Engineer: How does a small helical binder cover a surface where methionines and aromatic rings lie among charged side chains? That is the problem posed by this site on HmuS, a bacterial hemin-degrading protein.

The target is: MSAAESLRQRWEQTKQANPRMRALQIARTLGVSEAELVASACDGKQTVRLNTDWSVLFSKLERLGEVMALTRNEAAVHEKTGVYRNVSFKGFAGLVLDEEIDLRVFHQRWGFAFALPVENARGTLLSLQFFDKEGHAVHKIYLKDADRARQFNDLVEEFRHPDQSPFIEITRHLEKDTTRPAEHIDKDALLRTWSALRDTHDFFPMLRDFEIGRTDALKLAEGSFSWKVKRETTQEMLLLASGRQIPIMVFVGNSGMIQIHSGPVQKIKVMENWVNIMDPRFNLHLREDLIAETWIVEKPTDDGPVTSLELFDAEGAQIVTFFGARKPGKPELASWTDLTSELKKQMTA

The starting 94-residue minibinder is: MDEKEENAVQAAKNLEDLLKLRDNNDEEESKFLILHMEVFLEQLEKIDNEELKEDGKKLKKYLKEKGYEDIDKVYKLLKKEIDKLEDFLKKKSR

Predicted complex (target, then binder):
Amino acid sequence: MSAAESLRQRWEQTKQANPRMRALQIARTLGVSEAELVASACDGKQTVRLNTDWSVLFSKLERLGEVMALTRNEAAVHEKTGVYRNVSFKGFAGLVLDEEIDLRVFHQRWGFAFALPVENARGTLLSLQFFDKEGHAVHKIYLKDADRARQFNDLVEEFRHPDQSPFIEITRHLEKDTTRPAEHIDKDALLRTWSALRDTHDFFPMLRDFEIGRTDALKLAEGSFSWKVKRETTQEMLLLASGRQIPIMVFVGNSGMIQIHSGPVQKIKVMENWVNIMDPRFNLHLREDLIAETWIVEKPTDDGPVTSLELFDAEGAQIVTFFGARKPGKPELASWTDLTSELKKQMTA
Amino acid sequence: MDEKEENAVQAAKNLEDLLKLRDNNDEEESKFLILHMEVFLEQLEKIDNEELKEDGKKLKKYLKEKGYEDIDKVYKLLKKEIDKLEDFLKKKSR
């Protein structure tokens, strides 16, 4: 019995014993990645492995018409409905720059992709699912236009991987960012460099040059460029932004993708552990109970300061980042600046 | 279609997609399904069609009272409303 056949049997046994478990939970229970679980059903017919021509594949996604683009991490799910337009790839990154579908693609870390139906008693959704080299999902695309099923199938055949066996080999990525303890960082030098920023894209290079973790930098800059606020600040910000019609940007990322919403948000729905945006073409599902730190952060730019609300999990990883809506080369909206100033005063932790 | 009609159609599609993505009624999935059902019914209440508006009000009340008791039964009721919305829009476009 192959490892893939044994995995498929154990998956079915686990599902039968625990009918409420989802695929990700089953994968964790069995000690395998989500990609390995999907691959175990690969037969070259219903579940089809795709080749690694990521940039070429993405350049052709417009043929699918309207789709739902899903990007998630452990704490947040970002879903947008739209068409993949204005796709470009240079070097290590790709862009999808449409009014609805706005993506930053970091395909170097991508390892596997599959086309598969997601089926139950209520129907079927055709999907493209992309995974990093460690087998974690980085992006999923669900076909929303039933009239485009032929175009979906044509795309799958064009990008079919030569190996349709149920086995893939993931790699364990042990590379770790080097950071120094915060007490060893020259705080005055950090703050001077921060004060001299001209573009928000220079922020990560600054952190790297100082060899400091993002949350440690925020702690050193507290009171100057960063302010720690209550966990409930995100919920309050969303309600106020919606009520005042302040357009925002919402960033959710993982190891291989950043997905962005730009615009107003209107339908804010709160559940016990979840803060949700339920707009027609944008859904966000955020585990409020997994937010460990929330920060308001100011970054100087040539177009004036830019303020973000930044959420971090207990491990210091970014969950979600919010900005006011902003076009390149334009200053931050005064309404967003006013809102974040109010939150800083009212919600300081 | 006007904006209200477009929003209702999109809410219906989101609801149907969620149902296709979920295999069972675990507690969190049931909560997400209820949110999508509520959003769809809220959009129906805004449509310039008296039957759809009244159905939206009635089913929203029913959903609050019956919640998670039988998700397939609730879906069947909402499927009828999705069909009515589609029929209304089809007739209007002619």

Analyst: Everything said here about binding comes from computed structures and outcomes, not measurements. Each mutant is compared with the parent, the best design so far.

Engineer: What does K20S do in binder helix 1?

Analyst: Predicted affinity falls sharply. The parent's K20 lies against target G123 and L125, and its backbone hydrogen-bonds to target N120. The mutant cannot be placed reliably, perhaps because serine is too short to cover that loop.

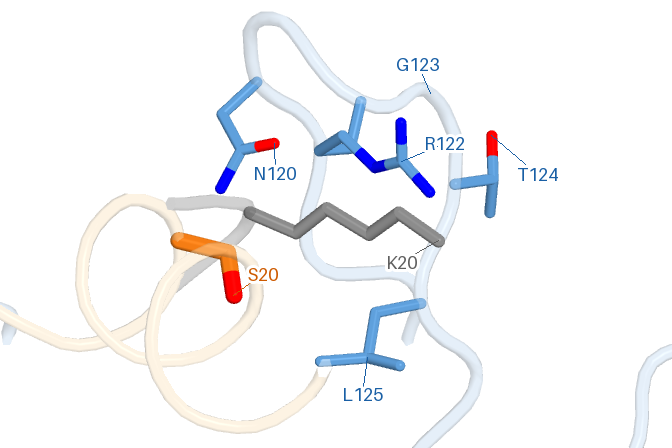
K20S beside target N120 and R122 through L125, with the old side chain gray, the new one orange and target residues blue. Dashes in these pictures mark polar contacts in a single prediction; the description keeps to bonds found in a majority of the models.

Engineer: And K20D?

Analyst: It is far inferior by the score, with no dependable binding geometry. Aspartate shortens the side chain and reverses its charge, and either change could matter.

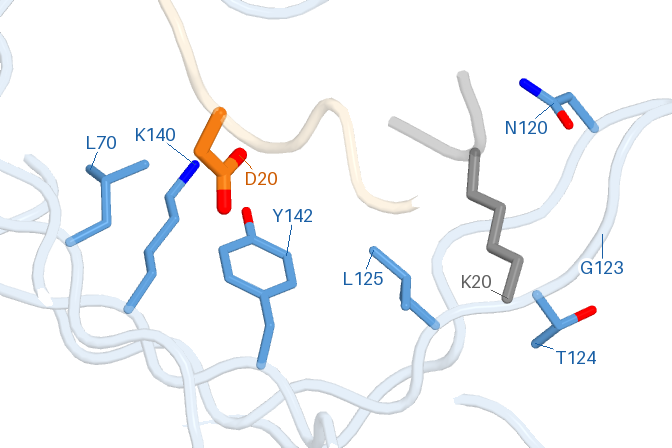
K20D laid onto the parent's pose, near target N120, L125, K140 and Y142.

Engineer: What about D17Q, a turn earlier?

Analyst: It is predicted to impair binding severely. Binder D17 touches target L125 and forms a salt bridge with target K144. Neutral glutamine gives up that charge pairing, which may explain why no clear complex emerges.

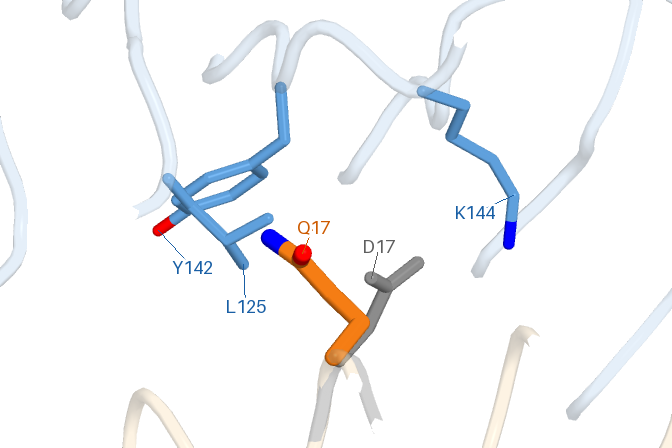
D17Q laid onto the parent's pose, near target L125, Y142 and K144.

Engineer: How does E28R fare in helix 2?

Analyst: Predicted affinity falls steeply. Binder E28 rests against target W274 and hydrogen-bonds to it, whereas the mutant's placement is uncertain. Arginine cannot accept a hydrogen bond as glutamate does, and nearby target arginines may repel it.

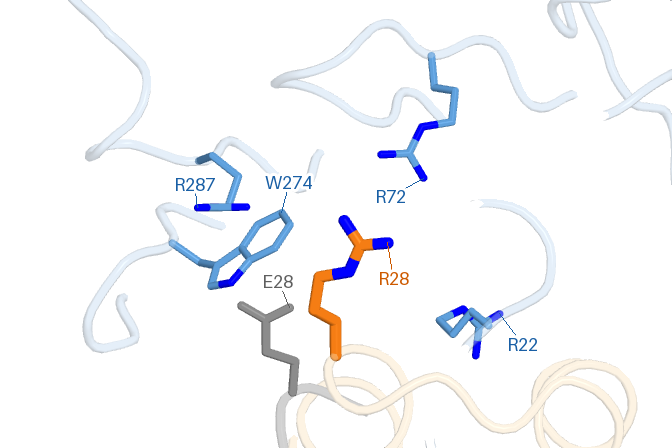
E28R laid onto the parent's pose, near target R22, R72, W274 and R287.

Engineer: What happens with K20L?

Analyst: This mutant is far inferior by the score and has no trustworthy pose. Hydrophobicity alone apparently cannot replace lysine along target G123 and L125; a branched side chain may fit less well than a long, flexible one.

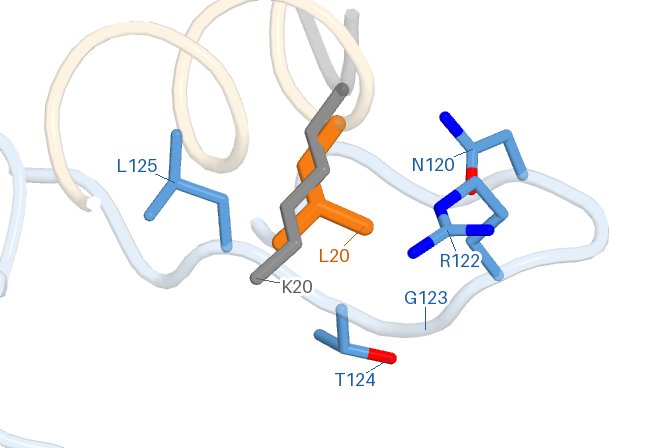
K20L beside target N120 and R122 through L125.

Engineer: And L18M, in helix 1?

Analyst: Predicted affinity rises greatly, and this mutant becomes the parent. Binder L18 has no consistent target contact, while methionine just grazes target M68 and E79. Elsewhere, binder Q10 gains a hydrogen bond to target R281, and binder K13 gains one to the backbone of target K144. Flexible methionine may let the helix settle better, though its own light contacts hardly explain so large an effect.

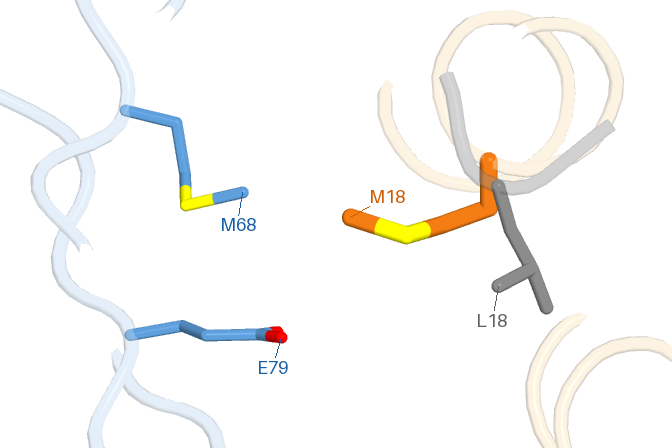
L18M beside target M68 and E79.

Engineer: What does L19G do next door?

Analyst: It is predicted to improve binding and is carried forward. Leucine's side-chain contact with target R122 disappears, but glycine keeps the backbone hydrogen bonds to target N120 and R122. Binder E28 gains a salt bridge with target R72, and binder H36 a hydrogen bond to target N283. Some packing is lost elsewhere, and binder E27 approaches the like-charged target E272. Removing bulk may allow a shift that is favorable on balance.

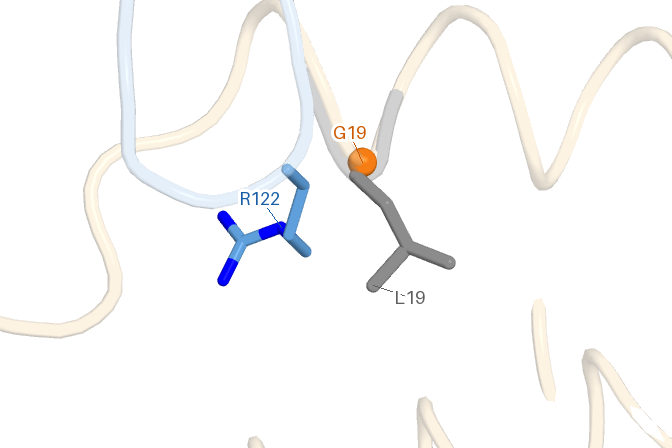
L19G beside target R122.

Engineer: On that parent, what about D17R?

Analyst: By the score it is far inferior, and its docking is unresolved. The salt bridge from binder D17 to target K144 is no longer possible, and two positive side chains there would probably repel.

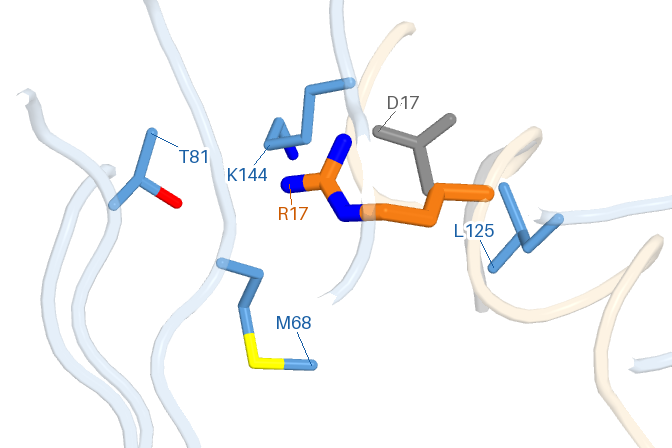
D17R laid onto the parent's pose, near target M68, T81, L125 and K144.

Engineer: And D23I, in the loop after helix 1?

Analyst: Predicted affinity falls. Binder D23 forms a salt bridge with target K15, whereas isoleucine only brushes target E119 and N120. Binder N25 gains contact with target R20, apparently too little to replace the charge pair.

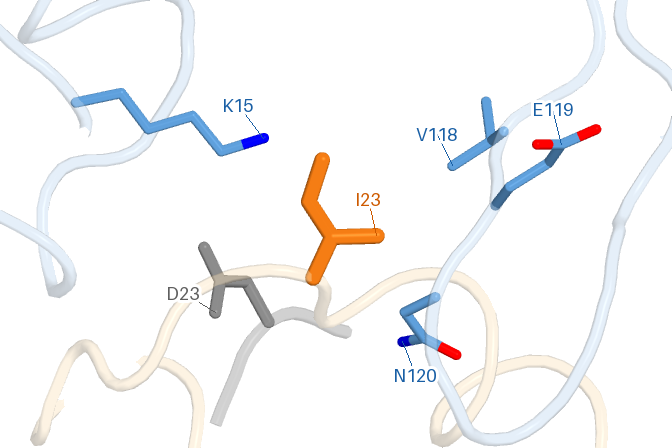
D23I beside target K15, V118, E119 and N120.

Engineer: How does H36Y fare in helix 2?

Analyst: It is about level by the score, so histidine stays. Both residues touch target M278 and hydrogen-bond to target N283. The longer tyrosine adds packing and hydrogen bonds to target E79 and H285. However, the salt bridges from binder R22 to target E79 and binder E28 to target R72 disappear, so gains and losses may cancel.

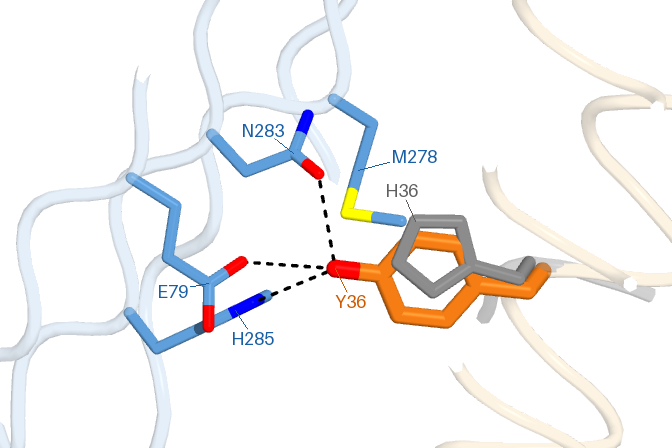
H36Y beside target E79, M278, N283 and H285.

Engineer: What about E38D, along the same helix?

Analyst: Predicted affinity is essentially unchanged, and the edit is not kept. Either acid forms a salt bridge with target K269, whose flexibility probably accommodates the shorter partner.

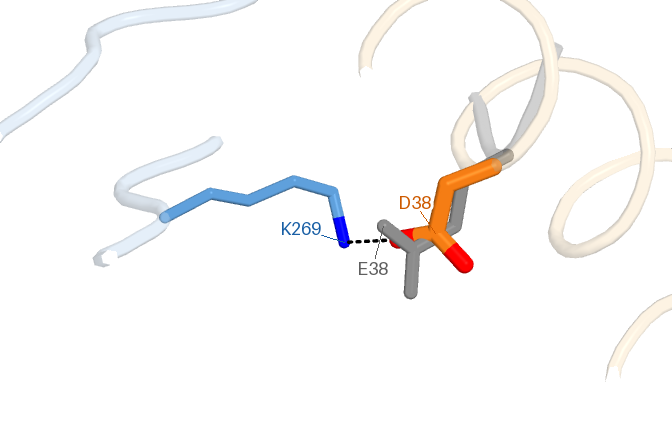
E38D beside target K269.

Engineer: What does K20H do?

Analyst: It is predicted to impair binding greatly. Lysine in this parent runs along target G123, T124 and L125, while histidine leans on target N120 and R122 instead. Its backbone hydrogen bond to target N120 is lost, as are those from binder R22 to target N120 and R122. The ring seems to disturb how the two chains align.

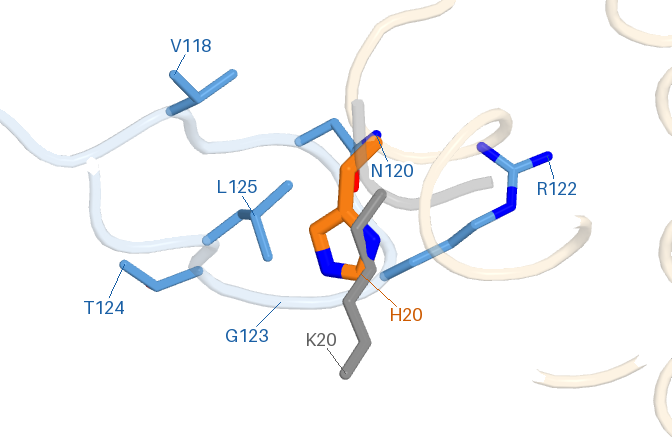
K20H beside target V118, N120 and R122 through L125.

Engineer: And K20D, now with M18 and G19 in the binder?

Analyst: Predicted affinity again falls sharply, and no reliable complex forms in the model. Those neighboring edits evidently do not make lysine's contact with the target loop dispensable.

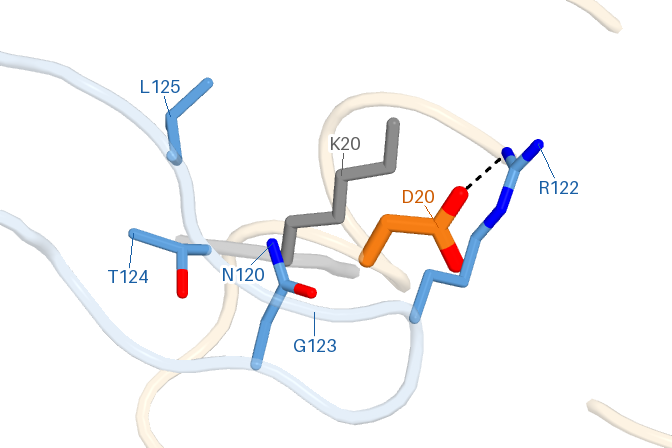
K20D beside target N120 and R122 through L125.

Engineer: What happens with D17F?

Analyst: It is superior by the score and becomes the parent. The salt bridge to target K144 goes, along with hydrogen bonds to that residue from binder K13 and N14. In exchange, the ring nestles among target M68, L125, Y142 and K144, and binder L21 gains contact with target L125. The charge pair thus seems replaceable when enough nonpolar packing takes its place, which glutamine and arginine presumably cannot supply.

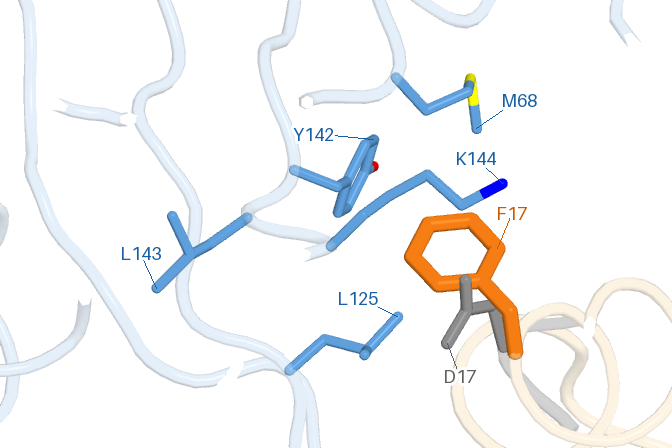
D17F beside target M68, L125, Y142, L143 and K144.

Engineer: How about R22Y, in the binder's loop?

Analyst: Predicted binding holds about steady, and the parent keeps arginine. Tyrosine replaces the salt bridge to target E79 with a hydrogen bond and preserves the backbone bonds to target N120 and R122. A neutral donor may therefore serve about as well as a charged one.

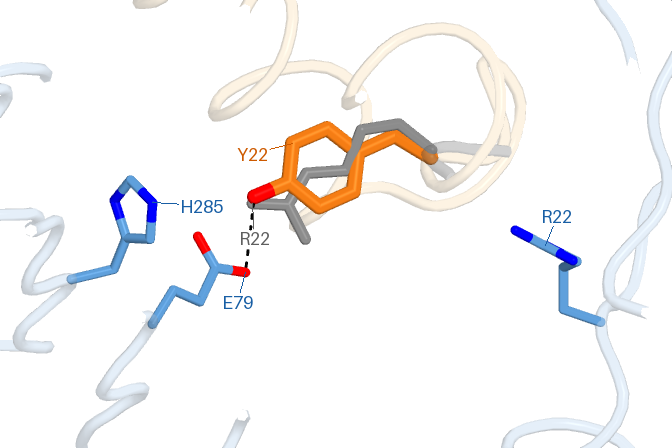
Binder edit R22Y beside target R22, E79 and H285.

Engineer: And K20W?

Analyst: It is inferior by the score, so lysine stays. Tryptophan keeps contact with target L125 and reaches target R122, but loses the contact with target G123 and the backbone hydrogen bond to target N120. Binder I34 also parts from target M271. The broad ring may only partly substitute for lysine's fit.

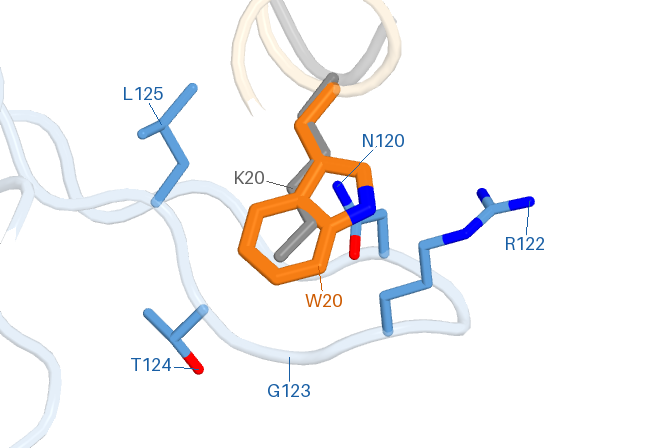
K20W beside target N120 and R122 through L125.

Engineer: Which design ranks highest overall?

Analyst: The one carrying L18M, L19G and D17F. It is far superior to the start by the score, and its interface is predicted with confidence.

Its sequence is: MDEKEENAVQAAKNLEFMGKLRDNNDEEESKFLILHMEVFLEQLEKIDNEELKEDGKKLKKYLKEKGYEDIDKVYKLLKKEIDKLEDFLKKKSR

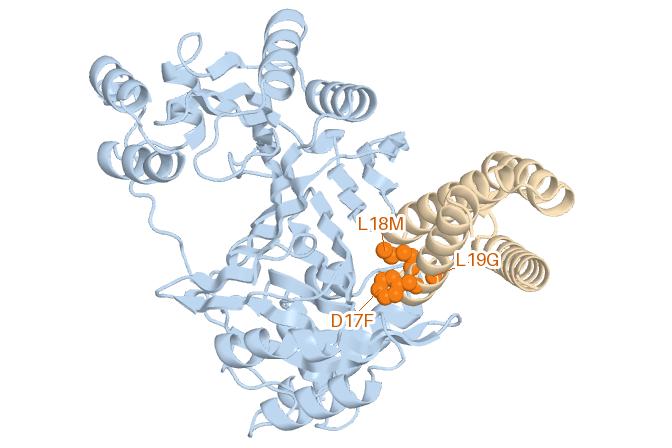
The whole final complex, with the target pale blue, the binder pale orange and the side chains that differ from the start as orange spheres.

Engineer: So what does this target want from a binder?

Analyst: In binder helix 1, the predictions favor phenylalanine at 17 against the patch around target M68, L125 and Y142, with binder L21 alongside. They also favor flexible methionine at 18, glycine at 19 and lysine at 20. The backbones of binder residues 19, 20 and 22 hold the target loop around N120, while the side chain at 22 can be arginine or tyrosine.

In helix 2, binder F32, L35 and V39 cover the nonpolar surface around target M271, W274 and M278, although no edit tests them. Binder position 28 favors glutamate near the target's arginines, 38 accepts either acid, and 36 takes histidine or tyrosine.

The predictions argue against replacing binder K20, and against glutamine or arginine at 17, isoleucine in place of the acid at 23, or arginine at 28. Giving up a charge pair looks acceptable only where the new side chain offers substantial packing or a hydrogen bond in return.